Q: The target is the phosphatase YniC from Eubacteriales: MKVDFKGAIFDLDGTILDSMGLWGEIDEAFLARRGIPMPADYKQALQPMSYAQAADYTIARFGLKEEPAAIMAEWDEMAWEAYAHTLALKPFAGEYIRRLKGLGVPVALATASARSLYEPALRRHGLYDCFDALTDLSQVQGDKRGPGLFWLAAEKLGVEIADCMVFEDSLHAAQGAKASGARLTVVQDAYAKPDEAALRGIADRYVAGFGELLEEGVEI
The starting design is an 86-residue minibinder: MEETKKRILFLLRKAFNDDDEEAFREIMSIFRKDPSLRSYAMDFAENYDDDDDDDDDDDELAELLKSFFYLMRYLHFRFRQYSLSQ

Folding the sequences together gives this model.
């Protein structure tokens, strides 16, 4: 049976939300506002930098006459607006969650995001009421590298952790999910590609997306 | 209490305690119009000593600003560190 778990625990960013490309879109738009086409190497150059380092680099690279604090304030606004209003769901993520709900499977969120970000996003996509439990890092000690967030999610669902399926895209959270005793479905995200071999090695399932899960059909 | 500080605290309360999206947008607008204020707010939050005898509003302001800049750090580290693909 393809739905052989009694509770589902979902990560948000990179799993339900198509959010991992956010800064690529912001960087392009930010430079476009200044009439600057984004160079092919710009995103890669920024990747190892802190927020302030990225602002300093951008000013120097393009000869901008702006202060680093002004750059970061503009980036904050752009990132917030994109997260709050423009991010799309991953393909078929909503359909899969609704299918699980229709089958009587309780559904929880387990996220490193904050409620002020994820609640508006879930409401905009009509998914907020699908979640029987909402858990985030403000509710536990530690982070998603450990099992605590996933244990809390299962507790709120009233389902044993071993009977839960965790849906994740990132290696550190996938490791935390396995440490919890939950089963793990990794949902492929292009931005986790460097970790693909490790993710395949620890996942109970590795899927290209939720469409693959829907095509299998379901029986409880 | 400085008028700007009172306004920021009021908006942070609405944003975090009431999940008020418009309060978040207004905070962003304030920092966008006054980037030096953003810098001071971040320094205040990072360096604040919450000794017992401090002003309760200052304690709350520092806590809420830490939450606000955690969100900005989350958006930056989560997505920028992983925004490029092969």
């Amino acid at each position: 049976m393809k739905v052989d778990f009694k509770g589902a625990i979902f990560d948000l960013d990179g799993t339900i939300l198509d959010s991992m490309g956010l800064w690529g879109e912001i960087d392009e738009a930010f430079l476009a506002r200044r009439g600057i086409p984004m160079p092919a190497d710009y995103k890669q150059a920024l990747q190892p930098m802190s927020y302030a380092q990225a602002a300093d680099y951008t000013i120097a690279r393009f000869g901008l006459k702006e202060e680093p604090a002004a750059i970061m304030a503009e980036w904050d606004e752009m990132a917030w607006e994109a997260y709050a209003h423009t991010l799309a769901l991953k393909p078929f993520a909503g359909e899969y969650i609704r299918r699980l709900k229709g089958l009587g499977v309780p559904v929880a969120l387990a996220t490193a995001s904050a409620r002020s970000l994820y609640e508006p996003a879930l409401r905009r996509h009509g998914l907020y009421d699908c979640f029987d439990a909402l858990t985030d890092l403000s509710q536990v000690q530690g982070d998603k590298r450990g099992p605590g967030l996933f244990w809390l999610a299962a507790e709120k669902l009233g389902v044993e952790i071993a009977d839960c399926m965790v849906f994740e895209d990132s290696l550190h959270a996938a490791q935390g999910a396995k440490a919890s005793g939950a089963r793990l479905t990794v949902v492929q995200d292009a931005y986790a590609k460097p970790d693909e071999a490790a993710l395949r090695g620890i996942a109970d399932r590795y899927v290209a997306g939720f469409g693959e899960l829907l095509e299998e059909g379901v029986e409880i | 209490m400085e008028e700007t500080k009172k306004r920021i605290l009021f908006l942070l309360r609405k944003a975090f305690n009431d999940d008020d999206e418009e309060a978040f947008r207004e905070i962003m607008s304030i920092f966008r119009k006054d980037p030096s204020l953003r810098s001071y707010a971040m320094d205040f939050a990072e360096n604040y000593d919450d000794d017992d005898d401090d002003d309760d509003d200052d304690d709350e302001l520092a806590e809420l600003l830490k939450s606000f800049f955690y969100l900005m750090r989350y958006l930056h580290f989560r997505f920028r560190q992983y925004s490029l693909s092969q």
Where do they meet?

A: The binder's second and third helices lie along the target from Ala69 to His85. Its fourth helix reaches a pocket lined by the target's Met20, Trp23, Tyr83 and Leu117, near the acidic Asp13. All structures and binding outcomes here are computed, not measured. Each trial alters the best design so far, the template.

Q: In the first trial, should I expect histidine 76 to alanine and tyrosine 82 to glycine to change binding?

A: Yes, predicted binding worsens. In the fourth helix, Ala76 keeps the target's Tyr51 but loses Ser50, and Gly82 gives up the tyrosine's contact with the target's Met20. Either loss could be responsible.

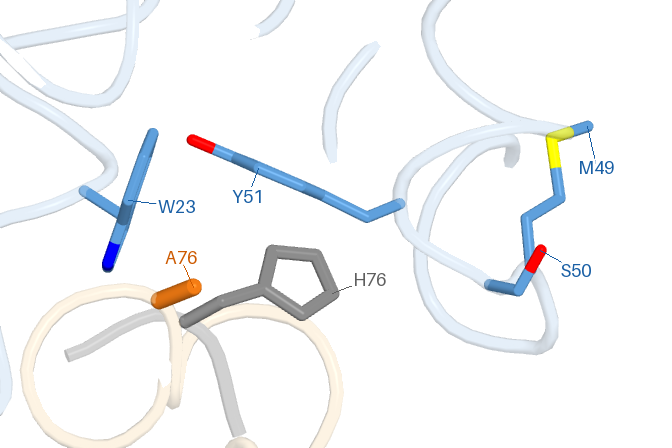
Histidine 76 to alanine near the target's Ser50 and Tyr51, with the old side chain gray, the new one orange and target residues blue. Throughout, dashed lines are the polar contacts of just the one model drawn; the text follows the consensus of the predictions, so the two can differ.

Q: What's the likely effect of phenylalanine 31 to proline and leucine 75 to alanine?

A: Likely a loss in binding. Leu75 fills space among the target's Ala79, Tyr83 and Leu117, whereas alanine makes no lasting contact and the binder shifts. Pro31 meets the target's Ala73, but proline may also strain the second helix.

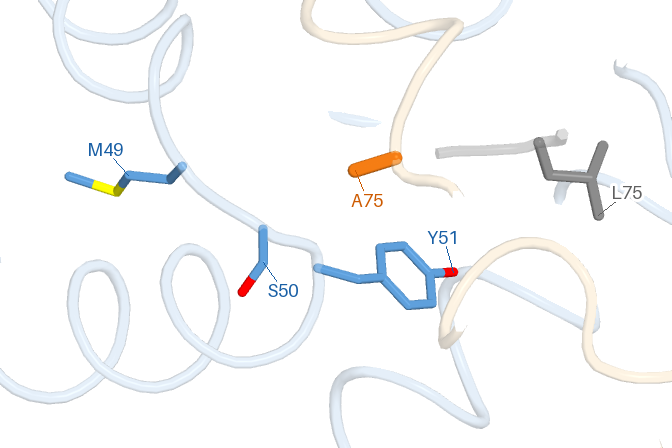
Leucine 75 to alanine, with the old binder overlaid on the new pose, near the target's Met49, Ser50 and Tyr51.

Q: Glutamate 21 to methionine with arginine 25 to phenylalanine: good idea or bad?

A: Bad, as predicted binding drops. Both second-helix residues hydrogen-bond to the target's His85, and Arg25 forms a salt bridge with its Glu81. The replacements instead touch the target's Pro120, Trp80 and Ala84, which apparently does not compensate.

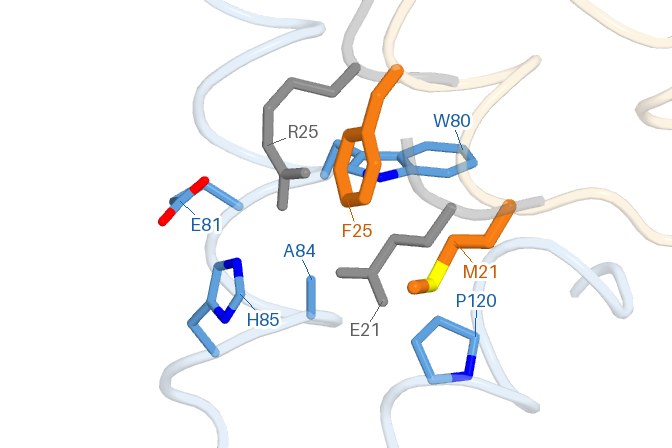
Glutamate 21 to methionine and arginine 25 to phenylalanine, among the target's Trp80, Glu81, His85 and Pro120.

Q: Do leucine 71 to asparagine and glutamine 86 to glutamate make a better or worse binder?

A: A worse one, in the prediction. Asn71 still reaches the target's Ala114 and Leu117, but a polar amide probably suits these nonpolar neighbors less than leucine does. Position 86, at the binder's tip, has no stable contact either way.

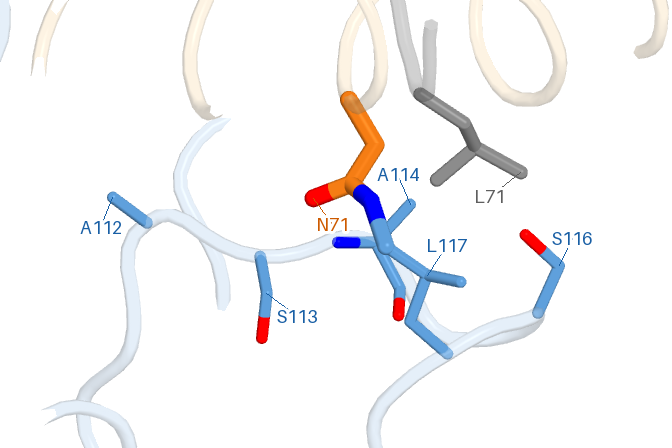
Leucine 71 to asparagine beside the target's Ser113, Ala114 and Leu117.

Q: Should I expect tyrosine 70 to glutamine and leucine 71 to aspartate to leave binding intact?

A: No, it is predicted to weaken. Gln70 loses the tyrosine's hydrogen bond to the backbone of the target's Ala112. Asp71 gains one to the target's Ser116 but leaves Leu117. Position 71 may prefer a hydrophobic residue, though neither polar replacement is tested alone.

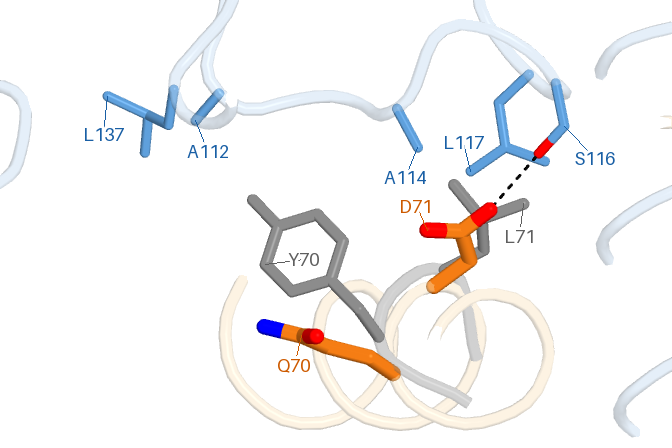
Tyrosine 70 to glutamine and leucine 71 to aspartate, near the target's Ala112, Ser116 and Leu117.

Q: What's the likely effect of phenylalanine 79 to methionine and leucine 84 to valine?

A: Likely no real change, so the template stays. Met79 keeps the target's Leu22 and Trp23 but loses Asp13, Ser19, Met20 and Tyr83. In the binder's tail, Val84 picks up the target's Lys43 and Gln44. Perhaps methionine fills the pocket adequately, or the changes offset each other.

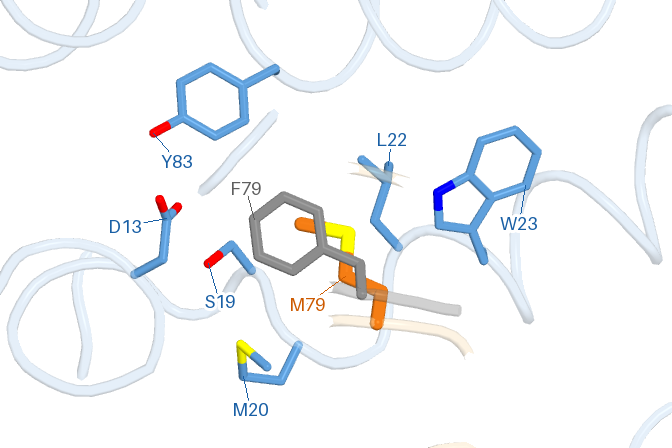
Phenylalanine 79 to methionine among the target's Met20, Leu22, Trp23 and Tyr83.

Q: Is tyrosine 74 to aspartate with histidine 76 to alanine a good idea?

A: No, modelled affinity falls. Tyr74 hydrogen-bonds to the target's Asp13 and lies against Ala112, Ser113 and Leu117. Aspartate keeps none of this, perhaps being too short and repelled by that acid. Ala76 trades the target's Ser50 for Trp23, and the binder moves.

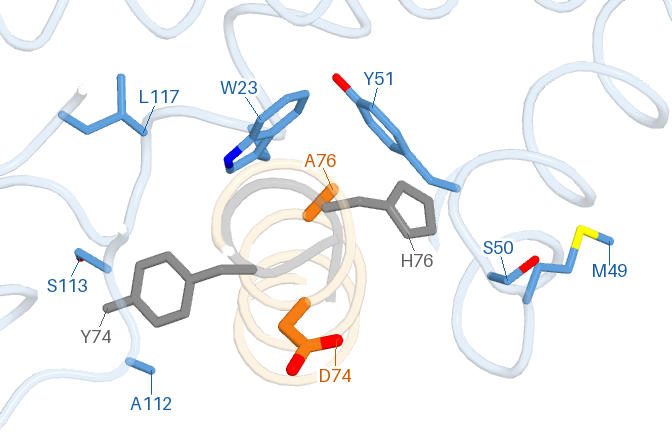
Tyrosine 74 to aspartate and histidine 76 to alanine, with the target's Trp23, Tyr51, Ala112 and Leu117.

Q: Does histidine 76 to valine alone give a better or worse binder?

A: A worse one, by prediction. Valine also exchanges the target's Ser50 for Trp23 while keeping Tyr51. That hardly explains the drop, although valine's branched side chain is generally less comfortable in a helix.

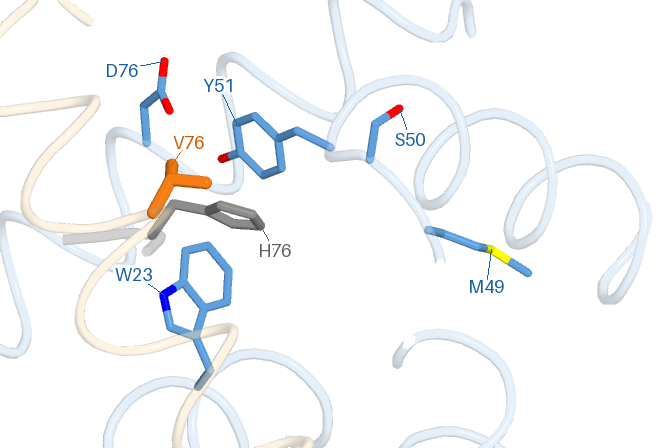
Histidine 76 to valine near the target's Trp23, Ser50 and Tyr51.

Q: Should I expect arginine 25 to serine and methionine 72 to phenylalanine to change binding?

A: Yes, predicted binding improves, and this becomes the template. Met72 touches only the target's Asp76, while the larger ring of Phe72 also reaches Tyr51 and Ala79. Ser25 gives up arginine's polar bonds and rests against the target's Trp80. The added aromatic packing is a plausible cause, but the pair share the credit.

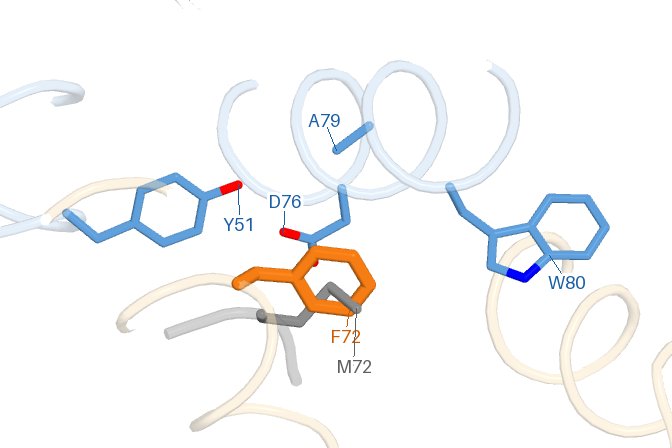
Methionine 72 to phenylalanine among the target's Tyr51, Asp76, Ala79 and Trp80.

Q: What's the likely effect of proline 35 to lysine and phenylalanine 72 to methionine?

A: Likely a large loss, with no reliable binding arrangement to inspect. In the template, Pro35 of the third helix sits against the target's Ala69 and Ala70, where a long, charged lysine may fit poorly. The starting design tolerates Met72, which casts suspicion on lysine without proving it responsible.

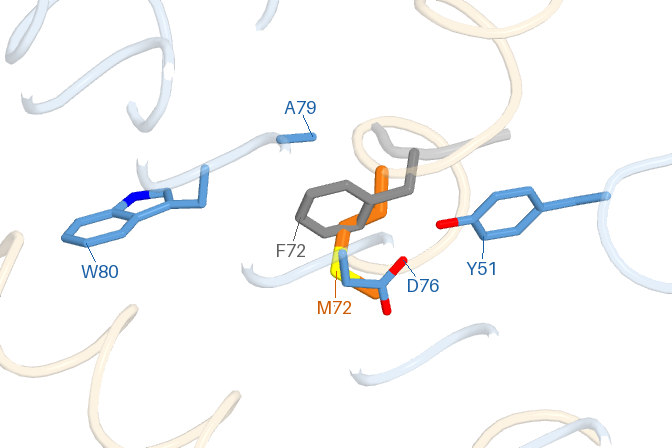
Phenylalanine 72 to methionine, with the variant overlaid on the earlier pose, near the target's Tyr51, Asp76 and Ala79.

Q: Histidine 76 to alanine with serine 85 to alanine: good idea or bad?

A: Good: predicted affinity rises, and both replacements enter the template. Ala76 keeps the target's Trp23 and Tyr51, losing Ser50 and a hydrogen bond to the Met49 backbone. Position 85 has no lasting contact before or after, so contacts do not explain the gain. Ala76 appears in two earlier losses, so its companion replacements or the changed template may matter.

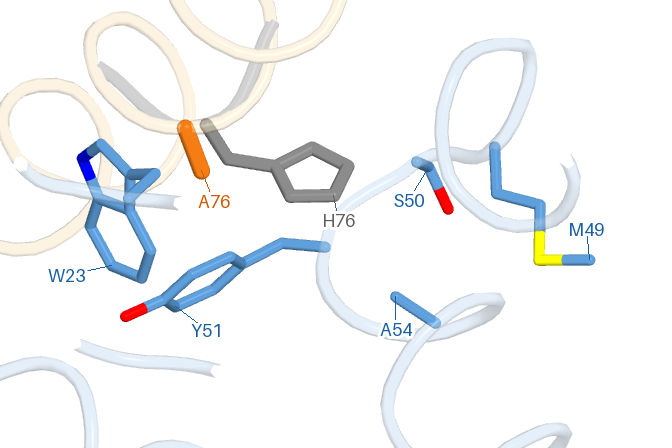
Histidine 76 to alanine beside the target's Trp23, Met49, Ser50 and Tyr51.

Q: Does aspartate 19 to glutamine make a better or worse binder?

A: A far better one, in the prediction, and it becomes the template. In the loop before the second helix, Asp19 forms a salt bridge with the target's Arg115 but also sits near its negative Glu119. Neutral glutamine touches both, so relief from repulsion probably outweighs the lost bridge. Elsewhere, the binder's Ser25 gains a hydrogen bond to the target's Trp80, and its Arg78 a salt bridge with the target's Asp13.

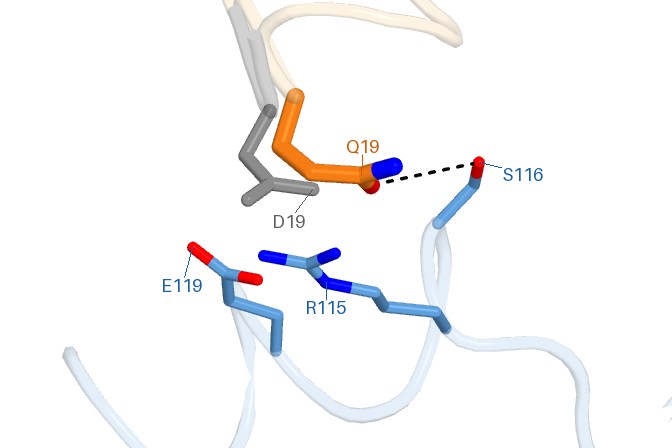
Aspartate 19 to glutamine beside the target's Arg115 and Glu119.

Q: Should I expect leucine 84 to glycine to change binding?

A: No, predicted binding stays about level, and the template is kept. Neither residue holds onto the target, so this tail side chain seems dispensable.

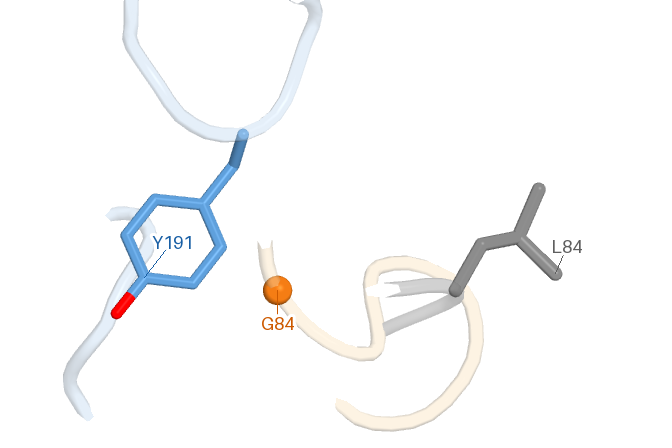
Leucine 84 to glycine, with the old binder overlaid on the new pose, and the target's Tyr191.

Q: What's the likely effect of serine 83 to lysine?

A: Likely a loss. Both residues only graze the target's Tyr191, so local contacts say little. The binder's Arg78 does lose a hydrogen bond to the target's Ser113, which may contribute.

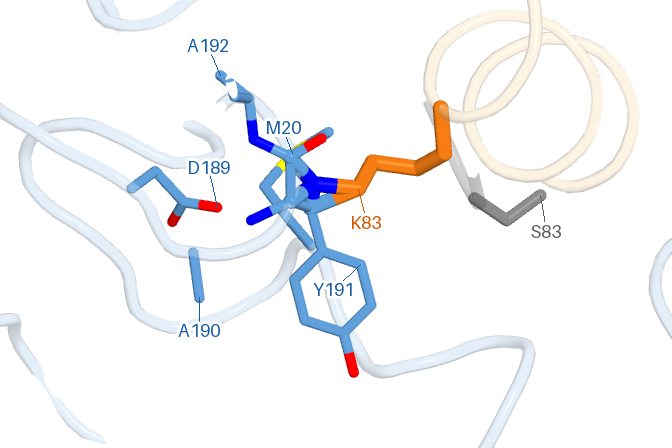
Serine 83 to lysine near the target's Met20 and Tyr191.

Q: Alanine 85 to tyrosine: good idea or bad?

A: Neither, as predicted binding holds steady and Ala85 stays. The ring reaches the target's Pro194, and the binder's Gln81 gains a hydrogen bond to the target's Gln47, but these peripheral additions seem to count for little.

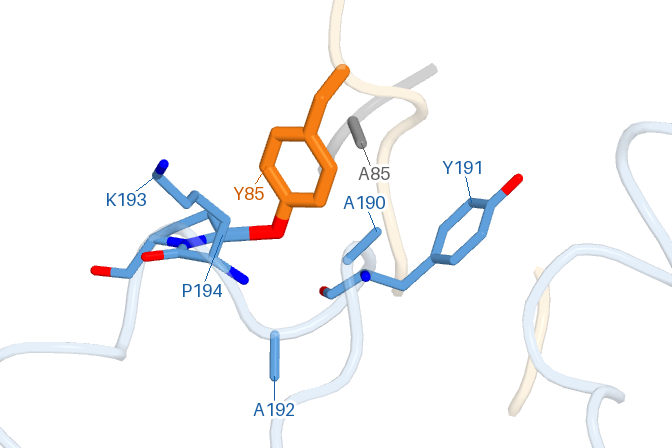
Alanine 85 to tyrosine beside the target's Lys193 and Pro194.

Q: Do methionine 28 to phenylalanine and arginine 78 to tyrosine make a better or worse binder?

A: A far worse one, by prediction. Phe28 retains methionine's contacts with the target's Asp76, Glu77 and Trp80. Tyr78 touches the target's Met20 but forfeits arginine's salt bridge with Asp13 and hydrogen bond to Ser113. Losing a positive charge in that acidic spot is the likelier cause, though the bulkier Phe28 could contribute.

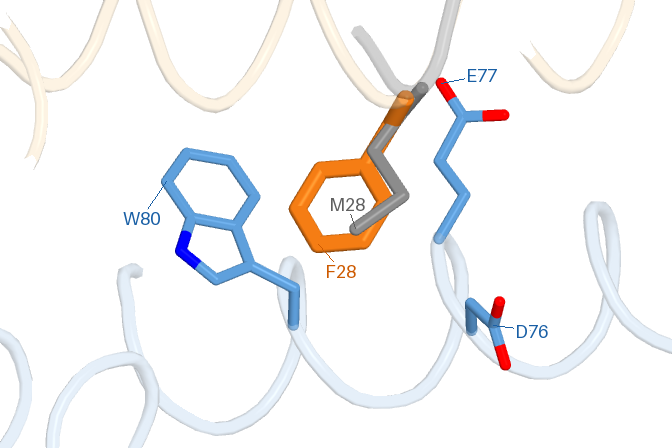
Methionine 28 to phenylalanine against the target's Asp76, Glu77 and Trp80.

Q: Which design is best overall?

A: The one carrying Gln19, Ser25, Phe72, Ala76 and Ala85. It is predicted to bind far better than the start, with a confidently modelled interface. Its sequence is: MEETKKRILFLLRKAFNDQDEEAFSEIMSIFRKDPSLRSYAMDFAENYDDDDDDDDDDDELAELLKSFFYLFRYLAFRFRQYSLAQ

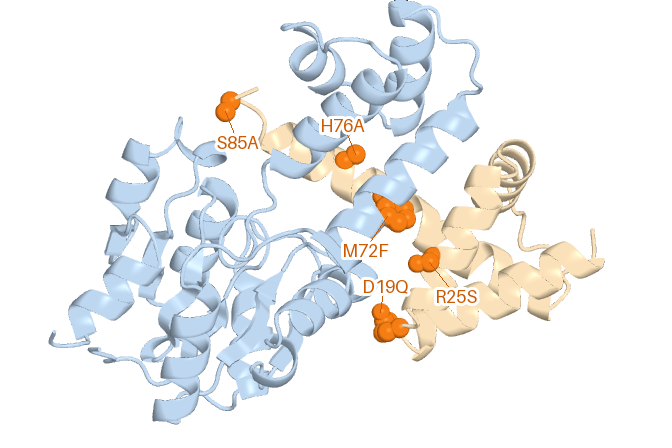
The final complex, with the target pale blue, the binder pale orange and side chains that differ from the start as orange spheres.

Q: What does this target want from a binder?

A: The predictions favor a hydrophobic face on the fourth helix: Leu71 and Leu75 against the target's Leu117, Phe72 against its Tyr51 and Trp80, and phenylalanine or perhaps methionine at 79 by its Leu22. Tyr74 and a small Ala76 complete that face. The binder's Phe24 and Met28 cover the target's Trp80, and its Pro35 meets the target's Ala69 and Ala70.

Around this, they favor binder arginines at 78, 80, 38 and 32, paired with the target's Asp13, Asp27, Asp76 and Glu77 respectively. The clearest single lesson is neutral glutamine at binder position 19, avoiding a negative charge beside the target's Glu119.

Valine at 76 and lysine at 83 are each disfavored. Paired replacements also caution against polar residues at 71, aspartate at 74, a shortened 75, lysine at 35 and losing the charge at 78. Extra contacts from tail positions 84 and 85 bring no clear predicted benefit.